# Nanobody variants against a Pseudomonas DUF7673 protein

Target, a DUF7673 domain-containing protein from Pseudomonas (possibly a single domain of it): MNIPTHQQLIIAAFLELEEVAYTHSNQGRRAREFLLSFHDNRKVDIFGFVSLDEKLQRCVMLLIESHINSPHCISLIFKSRLIELSNFEDM

Starting binder, a 123-residue nanobody: QLQLQESGPGLVKPSETLSLTCTVSGGSISSLKSAWGWIRQPPGKGLEWIGHIFFDGLTLYNPSLENRVTISVDTSKNQFSLKLSSVTAADTAVYYCARLVYVFLEISLSDVRGQGTLVTVSS

Folding the sequences together gives this model.
């Protein structure tokens, strides 16, 4: 079964961070702040990435690379998911 | 317990649109946050991934089919669908709907899929 590697990786990386972002842990808060930076242009504390485990750090790097190569790609592709995550944060 | 079942016409004329529906039972598309996919197997060939969709409409298509394929989801009916336009004899295959699962940066076919439905493209 042939699945496009690049697009599949971006979706996979987002989903990993999203799952953690819906938790009330320190990692959850850091993942949530990172993902929402694509939505509301907030600043991200680079030292916050140290608190993420290695798997999540790799996901962050994949999304950053995608953003640099194609600005707005993540905010458009995952728009509805980012809106929902913003609503969760406000609770 | 989670079960998937394909439905739709088994015979489609060339140049027309192939249309299939997958009904999910024993679980909810909106709560399972899985990728819901279509795959096919032409006679004598291997499995070919067509595309997949999430409950919120996020989709990914096989680039070789992208210009002819549309996958949709209806969470209120717990169904997702495939439309493949402008079919030819090359589109004759057994079509399966399946639950796909993401495991850290990889996606794989789960044990949960339909039994498959043969669609023949013929005049």
């Amino acid at each position: 079964m042939n699945i496009p590697t690049h697009q599949q990786l971006i979706i996979a990386a987002f989903l990993e961070l999203e799952e953690v972002a819906y938790t009330h842990s320190n990692q959850g808060r850091r993942a949530r702040e990172f993902l929402l930076s694509f939505h509301d242009n907030r600043k991200v504390d680079i030292f916050g990435f140290v608190s993420l485990d290695e798997k999540l750090q790799r996901c962050v790097m994949l999304l950053i690379e995608s953003h640099i190569n194609s600005p707005h790609c993540i905010s458009l592709i995952f728009k509805s998911r980012l809106i929902e995550l913003s609503n969760f944060e406000d609770m | 317990q989670l079960q998937l079942q394909e439905s739709g016409p088994g015979l489609v004329k060339p140049s027309e649109t192939l249309s299939l529906t997958c009904t999910v039972s024993g679980g909810s598309i909106s709560s399972l946050k899985s990728a819901w996919g279509w795959i096919r197997q032409p006679p004598g060939k291997g499995l070919e991934w067509i595309g997949h969709i999430f409950f919120d409409g996020l989709t990914l298509y096989n680039p070789s089919l992208e210009n002819r394929v549309t996958i949709s989801v209806d969470t209120s009916k717990n169904q997702f669908s495939l439309k493949l336009s402008s079919v030819t004899a090359a589109d004759t295959a057994v079509y399966y709907c399946a639950r796909l699962v993401y495991v850290f940066l990889e996606i794989s076919l789960s044990d949960v899929r339909g039994q498959g439905t043969l669609v023949t493209v013929s005049s």

The site was mostly helical. Target Ile11, Ala12 and Leu15 formed a hydrophobic patch, with Gln8 and Glu16 nearby and the basic residues Lys55, Arg58 and Arg81 farther along the chain. Residues are numbered sequentially along each chain, not by an antibody scheme.

All structures and outcomes here were predicted by a structural model and remain plausible but untested. Each design was made from, and compared with, the best one so far, called the template.

## The CDR2 and CDR3 contacts

The first design combined two binder swaps, aspartate 56 to tyrosine and leucine 60 to threonine, both in CDR2. Asp56 had formed a salt bridge with target Arg81 and a hydrogen bond to Ser80, while Leu60 lay against target Gln7, Gln8 and Ile11. With these swaps made, the template was predicted to remain by far the better binder. The model could not place the variant reliably. Lost charge pairing or lost hydrophobic surface could each have been responsible.

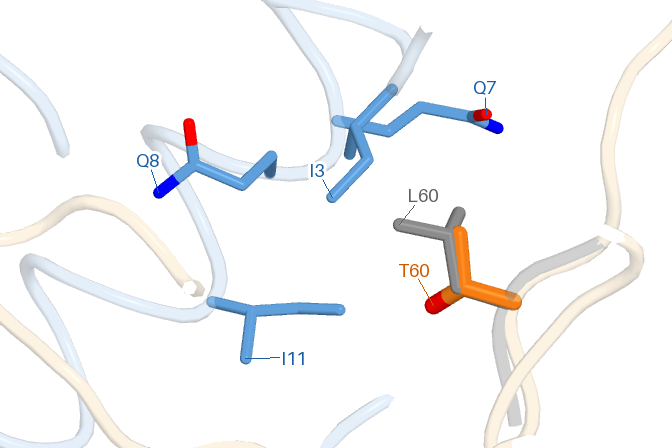
Leucine 60 to threonine, overlaid on the template's pose near target Gln7, Gln8 and Ile11, with the old side chain gray, the new one orange and target residues blue. Each close-up shows one of several predicted models, with close polar atoms joined by dashes; only those that persist from model to model count as bonds in the text.

The next design changed tyrosine 102 to aspartate in CDR3, where the ring had covered target Gln8, Ile11, Ala12 and Leu15. For this swap, the model expected binding to fall steeply. No dependable complex emerged, probably because a short, charged side chain could not replace a broad ring on a largely nonpolar patch.

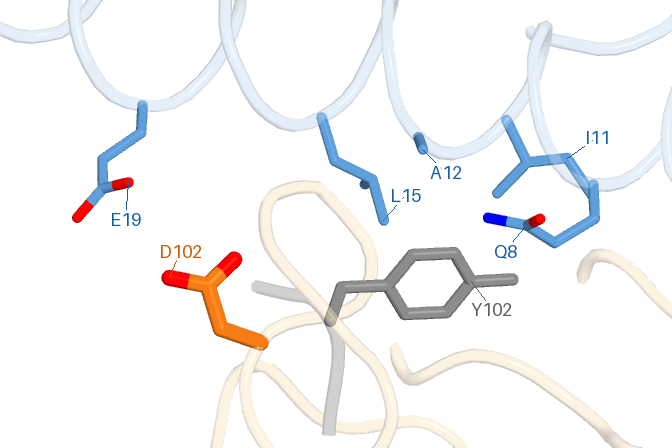
Tyrosine 102 to aspartate, overlaid on the template's pose beside target Gln8, Ile11, Ala12 and Leu15.

Also in CDR3, phenylalanine 104 to tryptophan was paired with isoleucine 107 to proline. Phe104 had touched target Glu16 and Lys55, with a backbone hydrogen bond to Glu16, and Ile107 had rested on target Ile3 and Gln8. When the pair was introduced, the predicted complex was much weaker, and its geometry was uncertain. The larger ring may have fitted poorly, or proline may have distorted the loop.

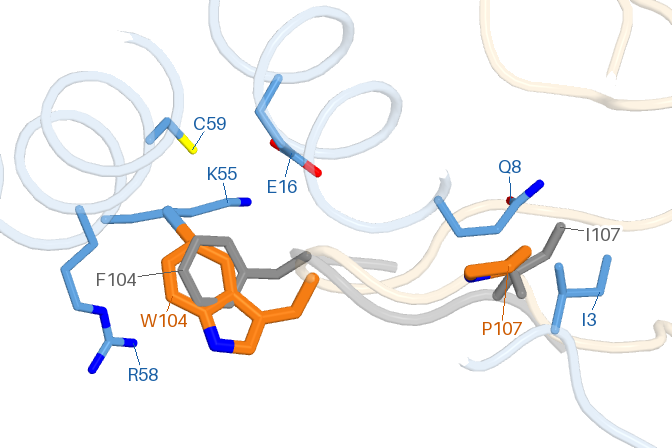
Phenylalanine 104 to tryptophan and isoleucine 107 to proline, with target Ile3, Gln8, Glu16 and Lys55.

Leucine 105 to tyrosine was assessed alone. This CDR3 leucine had sat among target Leu9, Ala12, Ala13, Arg58 and Leu62, its backbone hydrogen-bonded to Gln8. The predicted verdict was a large loss. No convincing binding mode was found, and the ring may have been too big for the space between these helical residues.

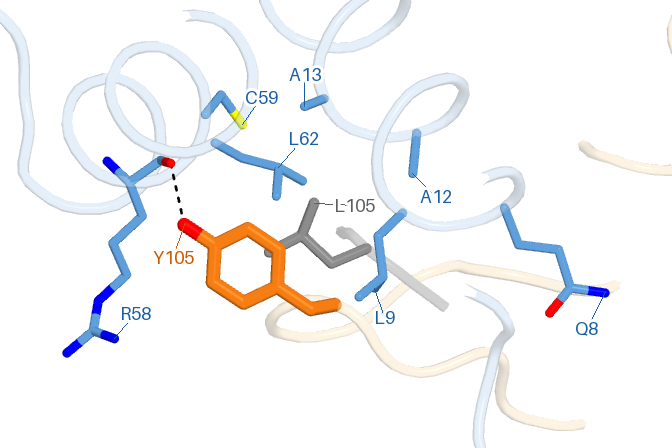
Leucine 105 to tyrosine among target Leu9, Ala12, Ala13, Arg58 and Leu62.

Another design changed leucine 105 to tryptophan, in the same niche beside target Ala12 and Arg58. Carrying this swap, the binder was predicted to be severely impaired relative to the template. It had no settled position on the target, and the two aromatic results together suggested a limit on bulk here.

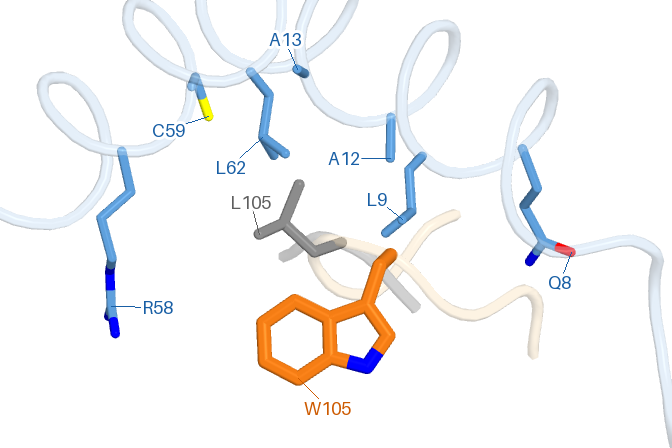
Leucine 105 to tryptophan, with target Leu9, Ala12, Arg58, Cys59 and Leu62.

Phenylalanine 55 to serine came with phenylalanine 104 to arginine. Phe55, in CDR2, had only grazed target Arg81, whereas Phe104 lay against target Glu16 and Lys55. With both swaps in place, the template was expected to bind far better than the variant, whose placement was unresolved. Arginine may have been unwelcome near target Lys55, although the loss of either ring could also have mattered.

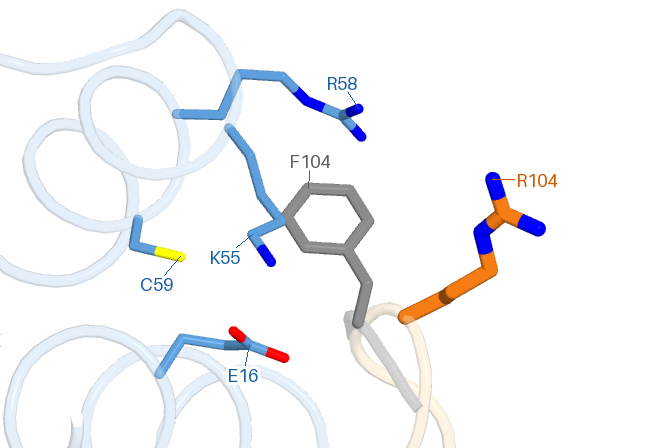
Phenylalanine 104 to arginine near target Glu16, Lys55 and Arg58.

Aspartate 56 to glutamine altered only the binder's partner for target Ser80 and Arg81. Here the model expected binding to drop sharply, and it offered no trustworthy arrangement of the chains. Glutamine can hydrogen-bond but is longer and neutral, so the missing salt bridge was a likely cause.

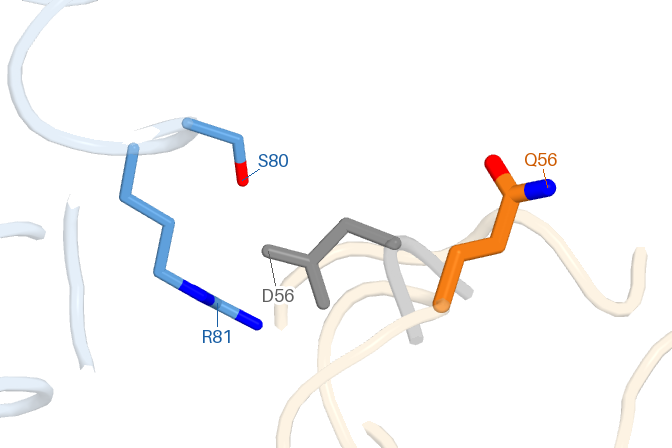
Aspartate 56 to glutamine, overlaid on the template's pose beside target Ser80 and Arg81.

## CDR1 and the CDR3 face

Serine 30 to arginine in CDR1 was combined with isoleucine 107 to valine. Ser30 had made no lasting contact with the target, and Ile107 had touched target Ile3 and Gln8. When these swaps were introduced, the modelled complex was tighter, and the design became the template.

Arg30 likewise found no steady partner, and Val107 kept the isoleucine's contacts. Elsewhere, binder Leu32 reached target Tyr22 and binder Lys33 formed a salt bridge with target Glu16, while binder Leu60 lost target Ile11. A small shift that engaged CDR1 may have helped, but the swapped residues' own contacts did not explain the gain, and neither could be credited alone.

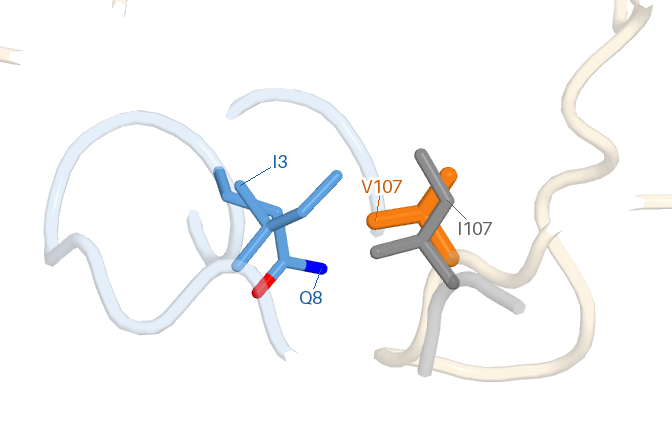
Isoleucine 107 to valine beside target Ile3 and Gln8.

On this template, leucine 105 to aspartate was assessed, replacing the side chain lodged among target Leu9, Ala12, Ala13, Arg58 and Leu62. The predicted verdict was a gain, and the swap was carried forward with Arg30 and Val107.

Asp105 gave up the leucine's packing and its backbone hydrogen bond to target Gln8, forming a salt bridge with target Arg58 instead. Binder Leu32 added target Glu18, binder Leu58 moved from target Phe78 to Ile77, and binder Leu60 traded target Gln7 for Ile11. Framework Trp49 lost target Ile3. The position had looked hydrophobic, yet a compact acid able to pair with the neighbouring arginine apparently suited it better than leucine or a large ring.

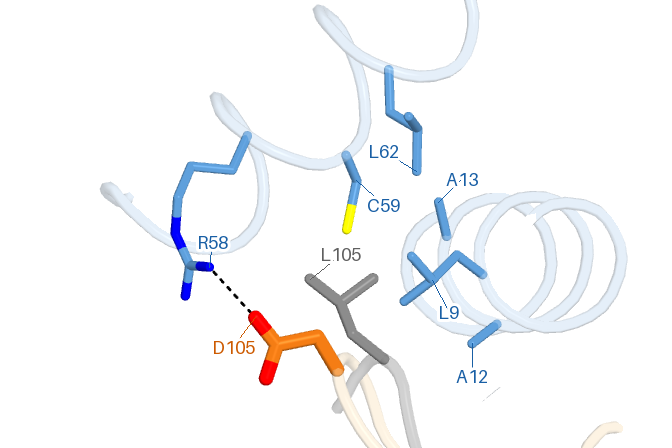
Leucine 105 to aspartate, with target Leu9, Ala12, Ala13, Arg58 and Leu62.

Tyrosine 102 to asparagine replaced the ring lying across target Gln8, Ile11, Ala12 and Leu15. Carrying it, the binder was greatly impaired in predicted binding and could not be docked with confidence. Since neutral asparagine fared badly, as aspartate had, losing the ring's surface seemed a better explanation than charge alone.

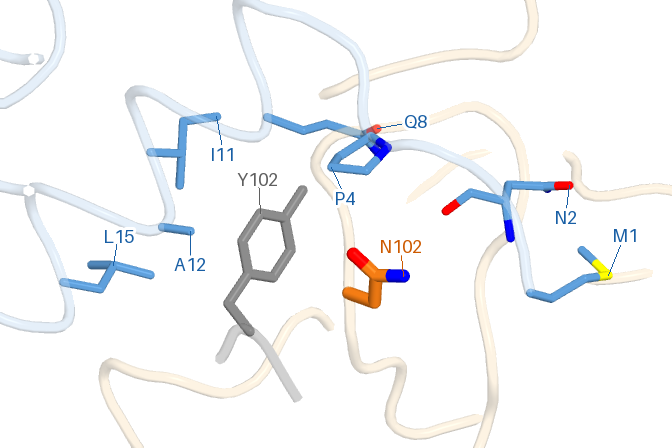
Tyrosine 102 to asparagine, overlaid on the template's pose near target Gln8, Ile11, Ala12 and Leu15.

## Around the CDR1 and CDR2 loops

Leucine 32 to lysine was tried with aspartate 56 to tyrosine. Leu32 had touched target Glu18 and Tyr22 and made a backbone hydrogen bond to Arg81, the salt-bridge partner of binder Asp56. With these swaps made, the template was predicted to stay well ahead by a large margin. The variant bound in a different orientation, with Tyr56 against target Glu54, Lys55 and Arg58, and Lys32 close to the like charge of Arg58. Disturbing the contacts around target Arg81 may have released the original pose.

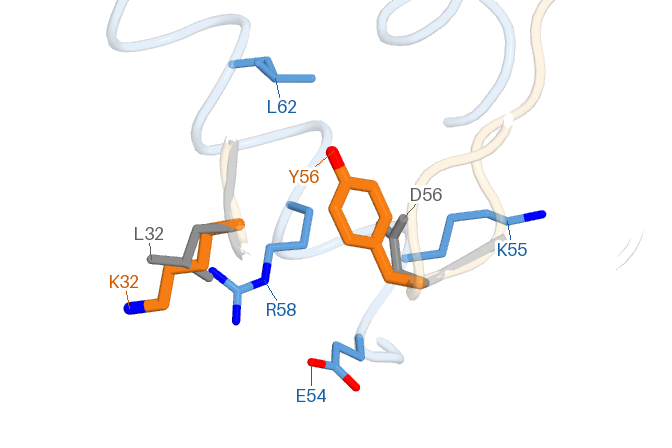
Aspartate 56 to tyrosine and leucine 32 to lysine near target Glu54, Lys55 and Arg58, with the template overlaid on the variant's pose.

Aspartate 56 to threonine was paired with leucine 60 to arginine. The aspartate had paired with target Arg81, and the leucine had leaned on target Gln8 and Ile11. For this pair, the model expected binding to fall a long way, and no clear complex formed. Removing the acid and putting a charge beside Ile11 were both plausible costs.

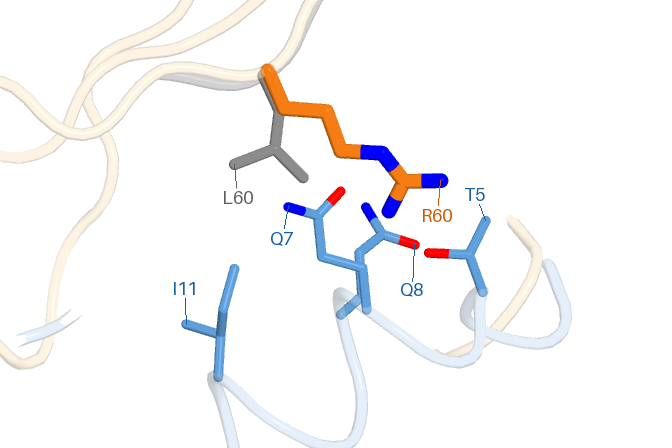
Leucine 60 to arginine, overlaid on the template's pose near target Gln7, Gln8 and Ile11.

Lysine 33 to arginine changed the CDR1 residue that formed salt bridges with target Glu16 and Glu19. When it was introduced, the computed complex was far weaker and had no well-defined structure. The charge was unchanged, so the contacts gave no simple explanation. Arginine's longer reach and broad, flat end may have fitted the glutamates poorly.

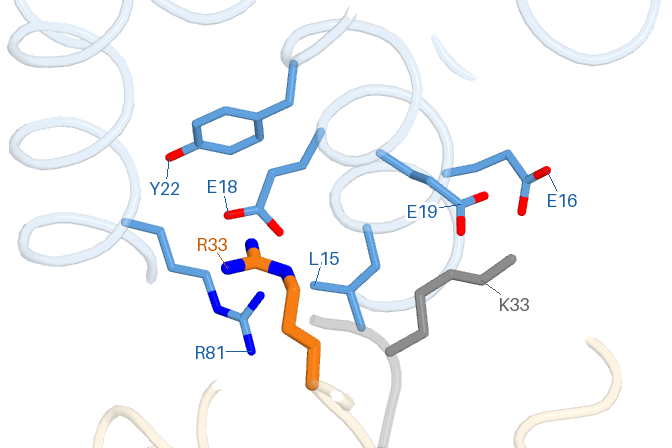
Lysine 33 to arginine, overlaid on the template's pose near target Glu16, Glu18, Glu19 and Tyr22.

Lysine 33 to asparagine was assessed together with glutamate 106 to arginine. Lys33 had bridged the same target glutamates, while Glu106 in CDR3 had only brushed target Pro4. The predicted verdict was a heavy loss, with the binder's position left in doubt. Losing the lysine's charge pairing was a likely contributor, though the charge reversal at 106 could not be excluded.

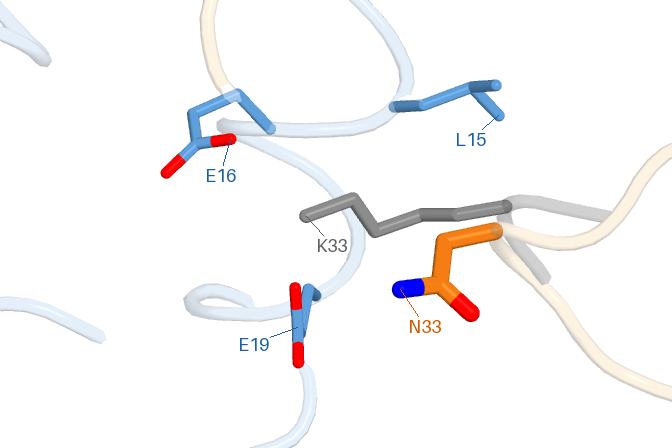
Lysine 33 to asparagine beside target Leu15, Glu16 and Glu19.

Phenylalanine 54 to tyrosine in CDR2 came with leucine 109 to threonine in CDR3. Phe54 had covered target Ile11 and Leu15, and Leu109 had touched target Met1. Carrying both, the binder was predicted to be impaired relative to the template, though less severely than in the other losses.

Tyr54 kept the packing and added a hydrogen bond to target Gln8, as did binder His52, while Thr109 had no stable contact. Binder Ile39 and Leu58 gained target Met1 and Phe78, respectively, but binder Tyr102 lost target Ile11, Ala12 and Leu15. The new contacts probably did not repay that lost packing, although neither swap could be singled out.

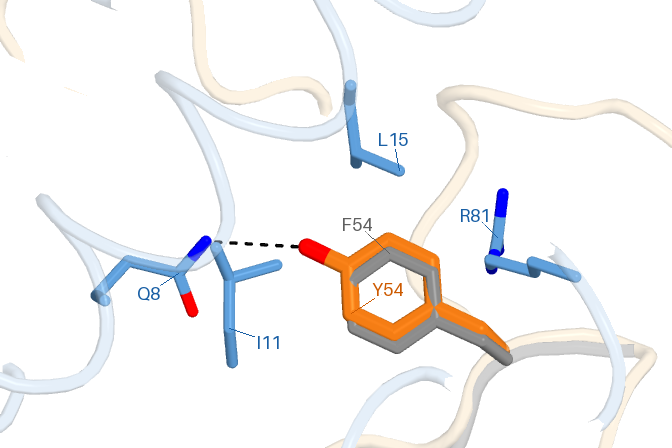
Phenylalanine 54 to tyrosine, with target Gln8, Ile11 and Leu15.

Aspartate 56 to asparagine put an amide in place of the acid facing target Arg81. With this swap made, the template was expected to be much the better binder, and the variant could not be positioned reliably. Asparagine is almost the same size as aspartate, making this the clearest sign that the negative charge itself mattered.

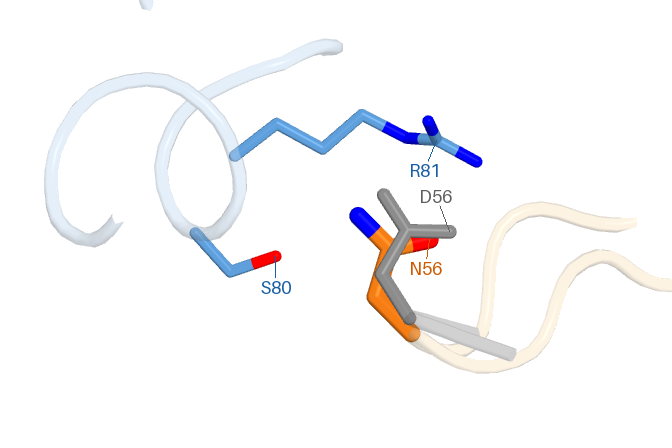
Aspartate 56 to asparagine, overlaid on the template's pose beside target Ser80 and Arg81.

Lysine 33 to tyrosine was combined with histidine 52 to glutamine. Lys33 had paired with target Glu16 and Glu19, and His52 in CDR2 had made only glancing contact with target Gln8. For these swaps, the model expected binding to fall steeply. The binder adopted another pose, with Gln52 against target Pro4 and Tyr33 lacking a consistent partner. This fitted an anchoring role for the lysine, although the swap at 52 may have contributed.

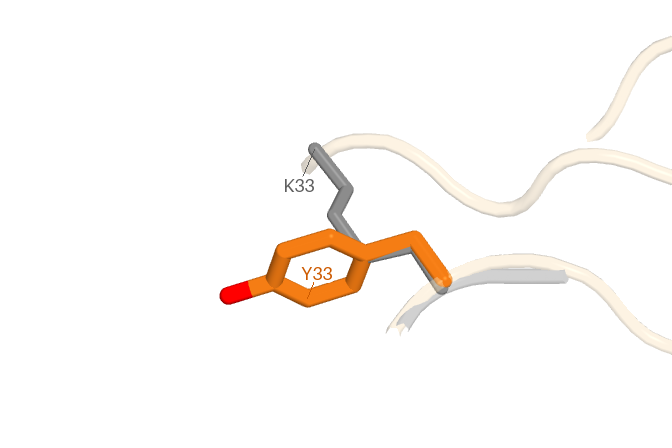
Lysine 33 to tyrosine, with the template overlaid on the variant's pose.

## The whole interface

The best design overall carried serine 30 to arginine, leucine 105 to aspartate and isoleucine 107 to valine. It was predicted to bind far better than the start, with moderate confidence in the modelled interface.

Its sequence: QLQLQESGPGLVKPSETLSLTCTVSGGSIRSLKSAWGWIRQPPGKGLEWIGHIFFDGLTLYNPSLENRVTISVDTSKNQFSLKLSSVTAADTAVYYCARLVYVFDEVSLSDVRGQGTLVTVSS

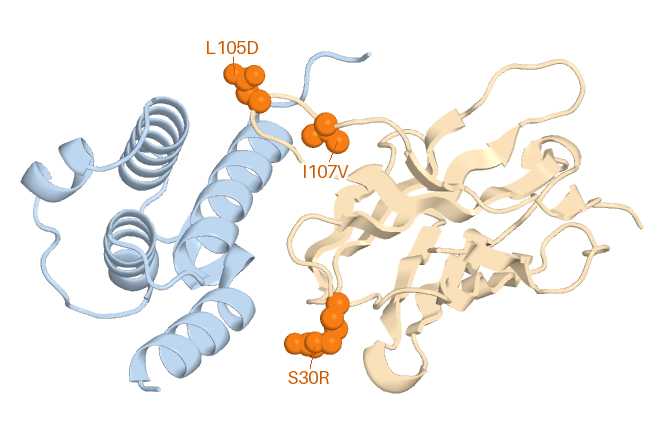
The whole final complex, with the target pale blue, the binder pale orange and the side chains that differ from the start as orange spheres.

The predictions favored a hydrophobic centre bordered by matched charges. At the centre, binder Tyr102 and Phe54 covered target Ile11 and Leu15, supported by binder Leu58 and Leu60. Binder Phe104 lay between the target's Ala12 to Glu16 and Lys55 to Cys59 stretches, and binder Leu32 met target Glu18 and Tyr22. Among these positions, the case for a ring at 102 was strongest, since the others were changed only in pairs or not at all. Arg30 and Val107 were likewise supported only as a pair.

Around that centre, the model preferred aspartate at binder position 56 for target Arg81, aspartate at 105 for target Arg58, and lysine at 33 for target Glu16 and Glu19. It disfavored small polar residues at 102, large rings at 105, neutral replacements at 56, and even arginine at 33.